Nanobody design against an HNH endonuclease signature motif containing protein from Halobacteria

Target sequence: MSAEFRRAVFERFEHRCPLSGIEHADLLTVSHILSRADHQQLAEDIENVVLLDWTHHVAFDAGLWTFDESGRIWLNPEFETASESLQRSLTGRHGEKVEELSLVADEHIEQHNAALDWWPPR

Starting nanobody, numbered sequentially rather than by an antibody scheme: QVQLQESGGGLVQAGGSLRLSCAAAGRTDDLYTMGWFRQAPGKEREFVGTMLWKTSYAYYADSVKGRFIISRDNAKNTVYLQMNSLKPEDTAVYYCAATTKPRSLRKGYDYWGQGTQVTVSS

Here is the predicted structure of the unmutated complex.
């Protein structure tokens, strides 16, 4: 990943995770919506990424949550947590719009969601 | 609140180059993106490329990557489109577009120029 691309992603997401608000660069990663392994042509497409802290990144990669074209949060119905902090930042926000998530191109998140076995949600 | 004026269009032979300019006036402190669209006769307007204004990061449509270069004048609110290796398929009216709001890079532009004709002869 080029330093120029990483800098542009960080600035686009105001240097923080839009779910947790974590702003320390070592705790953040550029999360690909359509994976680099399967979509090499999108590896540096700025509309195929979101800036996330590592916890929300791993949860997204595991299919525990996603979002739609309007930036609404959707939870895997089998995902449960007793963690108050995860409830506050993620599971308690089911159906909530997070505006920064709408910066991802519609076609990328639509294609990602179509591959989830629990999508569309009931 | 933002006025855009394109210049530099014209007739050019295939394989040639042409440079378009777009000057922004008005309330330019809030610019988020400033970029280029084109519309060929009988076709829908299509995204060409844009610049994230805060970082000067350029983002391009696949059809023009490697041939077109977006740059800016740091002393002026002016964006340029350098078009190289031009093809007859690049013939279109080219529009400058801008927005002051964080949005998708390919759509949702609020301010538009009047357009400049580019004709690429075989």
């Amino acid at each position: 990943m080029s330093a120029e691309f990483r800098r542009a992603v960080f600035e686009r997401f105001e240097h923080r995770c839009p779910l947790s608000g974590i702003e320390h660069a070592d705790l953040l990663t550029v999360s690909h919506i359509l994976s680099r392994a399967d979509h090499q042509q999108l590896a540096e497409d700025i509309e195929n990424v979101v800036l996330l802290d590592w916890t929300h990144h791993v949860a997204f990669d595991a299919g525990l949550w996603t979002f739609d074209e309007s930036g609404r949060i959707w939870l895997n119905p089998e995902f449960e947590t007793a963690s108050e902090s995860l409830q506050r930042s993620l599971t308690g926000r089911h159906g909530e719009k997070v505006e920064e998530l709408s910066l991802v191109a519609d076609e990328h998140i639509e294609q990602h969601n179509a591959a989830l076995d629990w999508w569309p949600p009931r | 609140q933002v006025q855009l004026q394109e210049s530099g269009g014209g007739l050019v032979q295939a394989g040639g180059s042409l440079r378009l300019s777009c000057a922004a006036a008005g309330r330019t402190d809030d610019l988020y993106t400033m970029g280029w669209f084109r519309q060929a006769p009988g076709k829908e307007r299509e995204f060409v490329g844009t610049m994230l204004w805060k970082t000067s990061y350029a983002y391009y449509a696949d059809s023009v990557k490697g041939r077109f270069i977006i740059s800016r004048d740091n002393a002026k609110n002016t964006v340029y489109l350098q078009m190289n290796s031009l093809k007859p398929e690049d013939t279109a009216v080219y529009y400058c577009a801008a927005t002051t709001k964080p949005r998708s890079l390919r759509k949702g532009y609020d301010y538009w120029g009047q357009g400049t004709q580019v004709t690429v002869s075989s």

All structures and binding changes below were computed from predicted interfaces, not measured.

1. The first change was T to A at position 33, a CDR1 residue with no steady target contact. Per the model, it probably enhanced recognition, and the variant became the reference, the best design so far. A33 made no steady contact either, so the contacts did not explain the gain.

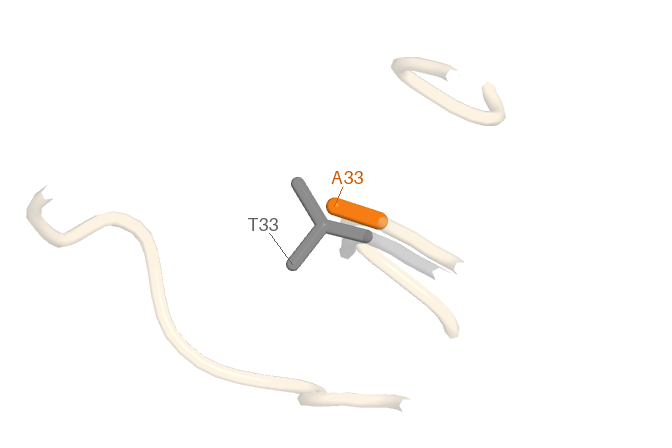
T to A at position 33, with no target residue near enough to draw; close-ups show old side chains gray, new ones orange and target residues blue. In every panel, a dashed line is a polar contact in that particular model; some don't hold up in repeat predictions, and the text doesn't count them.

2. This trial combined T to I at position 55 (CDR2) with K to T at position 107 (CDR3). T55 had packed against target E11, and K107 had formed a salt bridge with target D106. The variant was likely a poorer binder than the reference and was dropped. I55 added packing on target A8, but T107 lost the bridge, which may have mattered more.

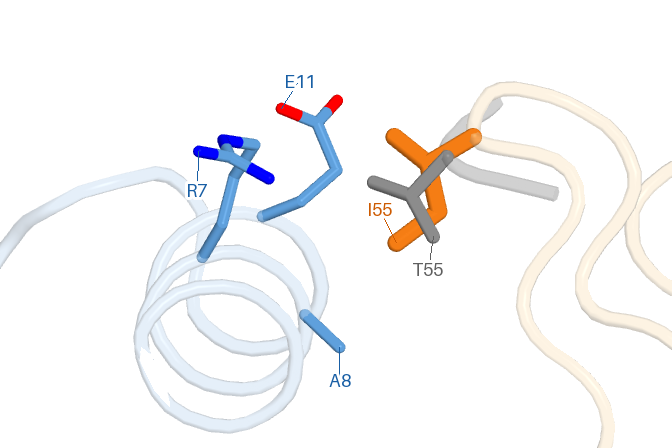
T to I at position 55, with target R7, A8 and E11.

3. The changes were A to T at position 58 (CDR2), which had no steady contact, and S to R at position 104 (CDR3), which had hydrogen-bonded to target E47. The predicted verdict was strongly stabilizing for binding, and both were carried forward. T58 stayed out of contact. R104 formed salt bridges with target E47 and D106 and lay against target L103, V104 and A105. Arginine plausibly suited this acidic patch because its long stem can pack while its positive tip reaches carboxylates. Elsewhere, binder Y32 and P102 gained packing on target R12, though some CDR2 contacts were lost.

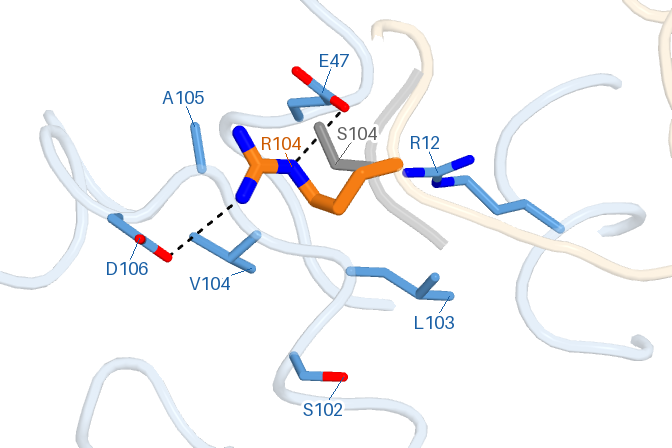
S to R at position 104, with target E47, D106 and neighbours.

4. Next came W to R at position 53 (CDR2) and P to A at position 102 (CDR3). W53 had no steady contact, while P102 had rested on target R12 and L103. According to the model, recognition probably remained intact, and the reference stood. R53 found no partner, and A102 kept only the R12 contact, suggesting that the proline ring was not essential.

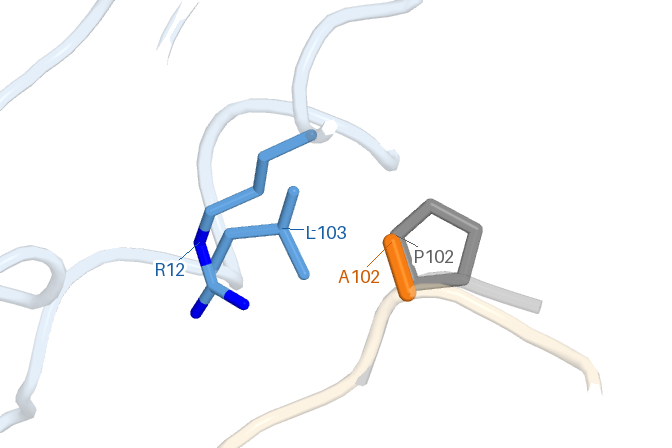
P to A at position 102, with target R12 and L103.

5. This trial changed P to D at position 102 and L to E at position 105, both in CDR3. P102 had touched target R12 and L103. L105 had packed on target I46 and E47, with a backbone hydrogen bond to the latter. The variant was likely a far poorer binder and was discarded. The model could not place it reliably, but two new carboxylates replacing nonpolar groups near an acidic surface could have caused repulsion.

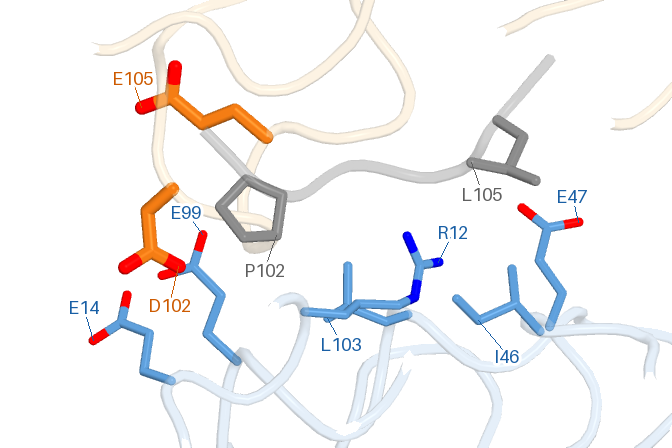
P to D at position 102 and L to E at position 105, laid onto the reference pose, with target R12, I46, E47 and L103.

6. G to D at position 108 altered a CDR3 residue with no steady contact. It was predicted to destabilize binding and was not kept. D108 made no contact itself, but binder Y32 lost its packing on target R12, and Y57 lost its bond to the backbone of target I46, while other CDR2 contacts formed. Losing glycine's flexibility, or adding negative charge, may have shifted the pose.

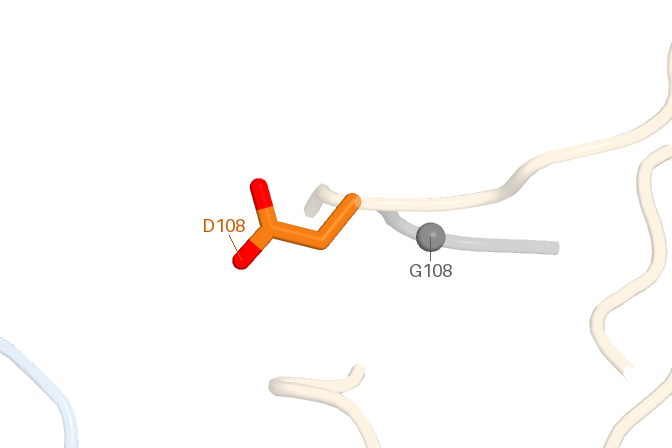
G to D at position 108, with no target residue near enough to draw.

7. The change was T to H at position 55, where threonine now lay against target R7 and A8. The model indicated that recognition was probably unaffected, and threonine stayed. H55 hydrogen-bonded to target E4 and E11 and packed on all four residues, while binder Y57 lost its contact with A8. The new bonds may only have repaid the cost of stripping water from polar groups.

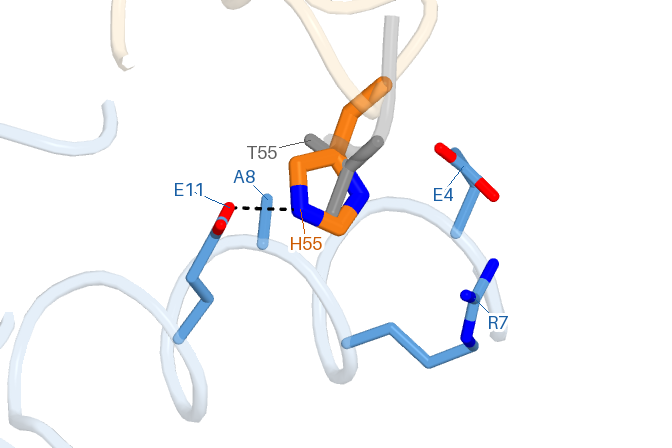
T to H at position 55, with target E4, R7, A8 and E11.

8. Three changes came together: L to I at position 31 (CDR1), S to G at position 56 (CDR2) and T to Q at position 99 (CDR3). S56 had grazed target E4, and the others had no steady contact. The variant was likely a better binder and became the reference. None of the new residues held a steady contact, so the gain was unexplained and could not be assigned to any one change.

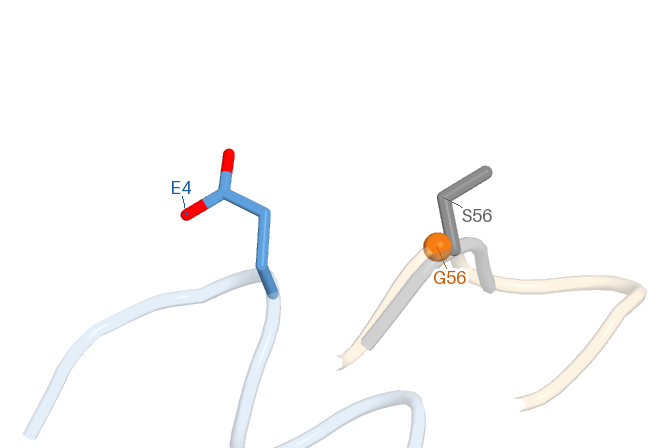
S to G at position 56, with target E4.

9. In CDR2, this trial changed T to S at position 55, Y to E at position 57 and Y to L at position 59. T55 had touched target R7 and A8, and Y59 had brushed target D45 and E47. Y57 had packed on target F5, A8 and I46 and hydrogen-bonded to the backbone of E44 and I46. The computed verdict was strongly destabilizing, and the reference stood. S55 kept only A8, and L59 remained marginal. E57 bonded to the F5 backbone but lost E44 and I46. A carboxylate was probably a poor substitute for a ring on this nonpolar patch, though the other changes may have contributed.

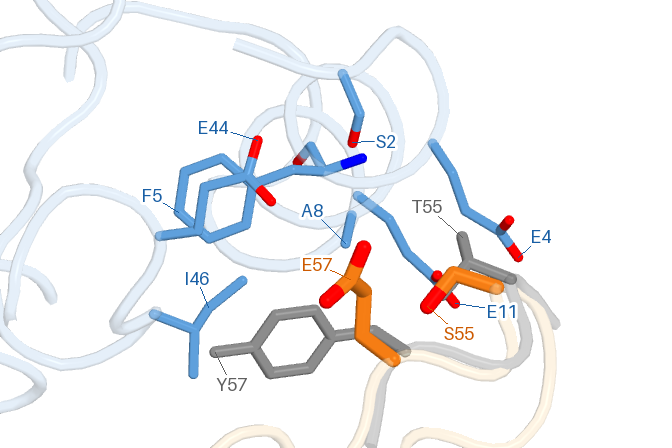
Y to E at position 57 and T to S at position 55, with target F5, A8, E44 and I46.

10. The changes were T to K at position 55, P to L at position 102 and R to E at position 103. T55 had contacted target R7 and A8, P102 had contacted target R12 and L103, and the backbone of binder R103 had hydrogen-bonded to R12. Per the model, recognition was probably severely impaired, and none was kept. No reliable pose emerged. The charge reversal in CDR3, lysine near target R7 and leucine's bulk were all possible causes.

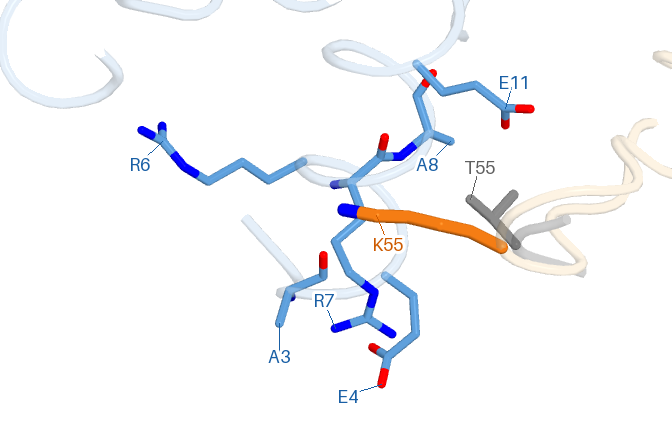
T to K at position 55, laid onto the reference pose, with target R7, A8 and E11.

11. R to N at position 104 replaced the residue that bridged target E47 and D106 and packed on L103 through A105. The variant was likely a poorer binder, so arginine stayed. N104 only skimmed target R12 and E47, although binder R106 gained salt bridges with target E47 and E107. As a lone change, this suggested that arginine's reach and charge mattered here.

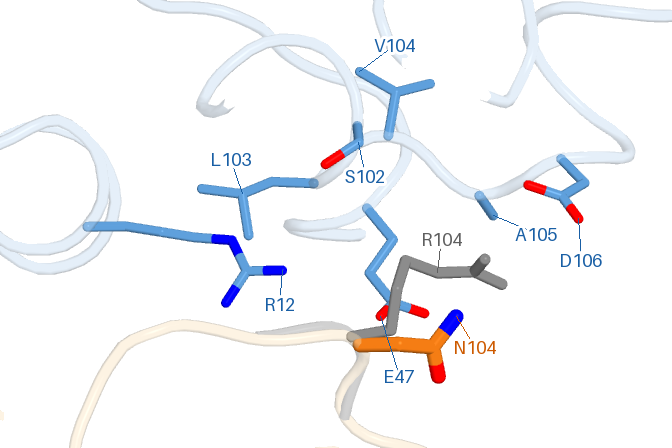
R to N at position 104, with target R12, E47 and D106.

12. L to M at position 52 changed a CDR2 residue that had lightly touched target A8 and I46. It was predicted to destabilize binding greatly and was dropped. M52 packed on target A8, R12 and I46, and binder K54 gained a salt bridge with target E11. However, binder P102 lost R12 and L105 lost I46. The longer side chain may have displaced CDR3 from those shared partners.

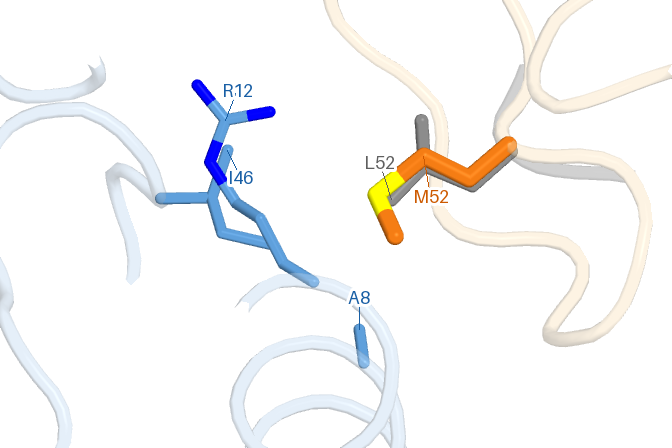
L to M at position 52, with target A8, R12 and I46.

13. This trial made three changes: Y to F at position 57, R to K at position 103 and R to L at position 104. Y57 had bonded to the backbone of target E44 and I46, R103 to target R12, and R104 to target E47 and D106. In the model, recognition probably weakened, and the reference stood. K103 preserved its backbone bond. F57 kept its packing but lost both hydrogen bonds, and L104 kept some packing but neither salt bridge. Nonpolar contact apparently could not replace these polar links.

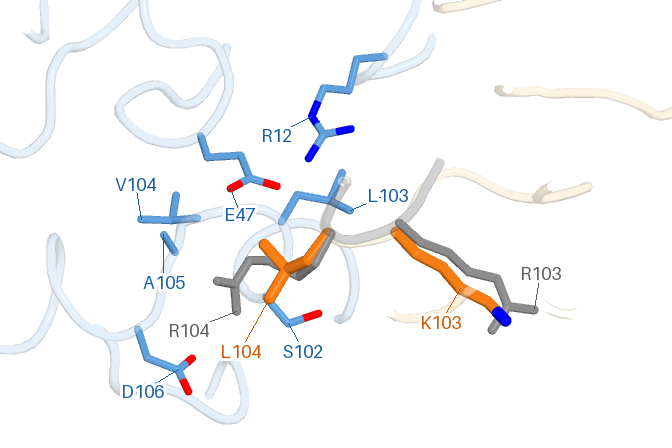
R to L at position 104 and R to K at position 103, with target R12, E47 and D106.

14. Two CDR2 changes followed, K to D at position 54 and Y to L at position 59. K54 had lain against target E11, and Y59 had grazed target D45 and E47. The variant was likely a much poorer binder and was discarded. D54 put a negative charge beside E11, and binder R104 lost its bridge to E47. Repulsion was a plausible cause, although L59, still hardly in contact, was never tested alone.

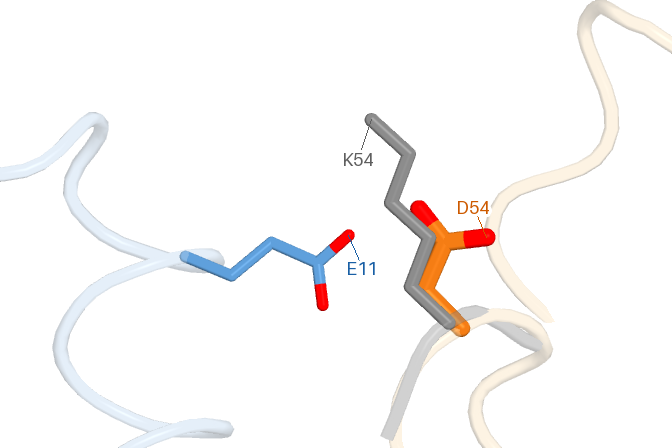
K to D at position 54, with target E11.

15. The changes were Y to S at position 32 (CDR1) and R to H at position 104. Y32 had packed on and hydrogen-bonded to target R12, while R104 had bridged target E47 and D106. The predicted verdict was strongly destabilizing, and neither was kept. S32 lost contact, and H104 bonded to the backbone of target S102 and V104 but formed no salt bridge. Shorter, largely neutral side chains probably weakened both anchors.

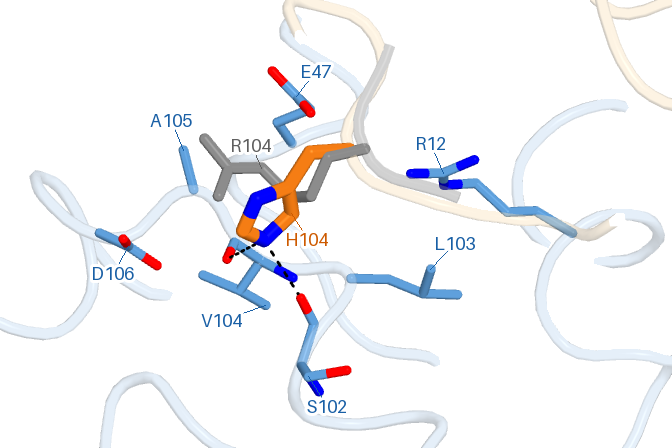
R to H at position 104, with target E47, S102, V104 and D106.

The best design was the reference from trial 8, predicted to bind far better than the start, with a confidently modelled interface. It carried the changes from trials 1, 3 and 8.

Final sequence: QVQLQESGGGLVQAGGSLRLSCAAAGRTDDIYAMGWFRQAPGKEREFVGTMLWKTGYTYYADSVKGRFIISRDNAKNTVYLQMNSLKPEDTAVYYCAAQTKPRRLRKGYDYWGQGTQVTVSS

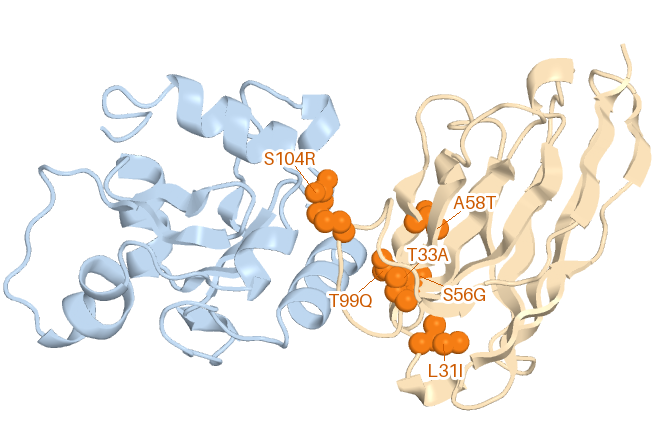
The final complex, with the target pale blue, the binder pale orange and side chains that differ from the start as orange spheres.

Against this target, the predictions favored arginine at binder position 104, reaching the acidic E47 and D106. They favored tyrosine at 57, with its ring on target F5, A8 and I46 and its hydroxyl available to the target backbone. Binder Y32, a compact residue at 102 and the backbone at 103 held target R12, while leucine at 105 covered target I46 and E47. Lysine at 54 suited target E11, and position 55 accepted threonine or histidine. Most of these preferences were inferred from combined changes. The predictions disfavored methionine at 52, shorter neutral residues at 104, and variants that added acidic side chains to CDR2 or CDR3.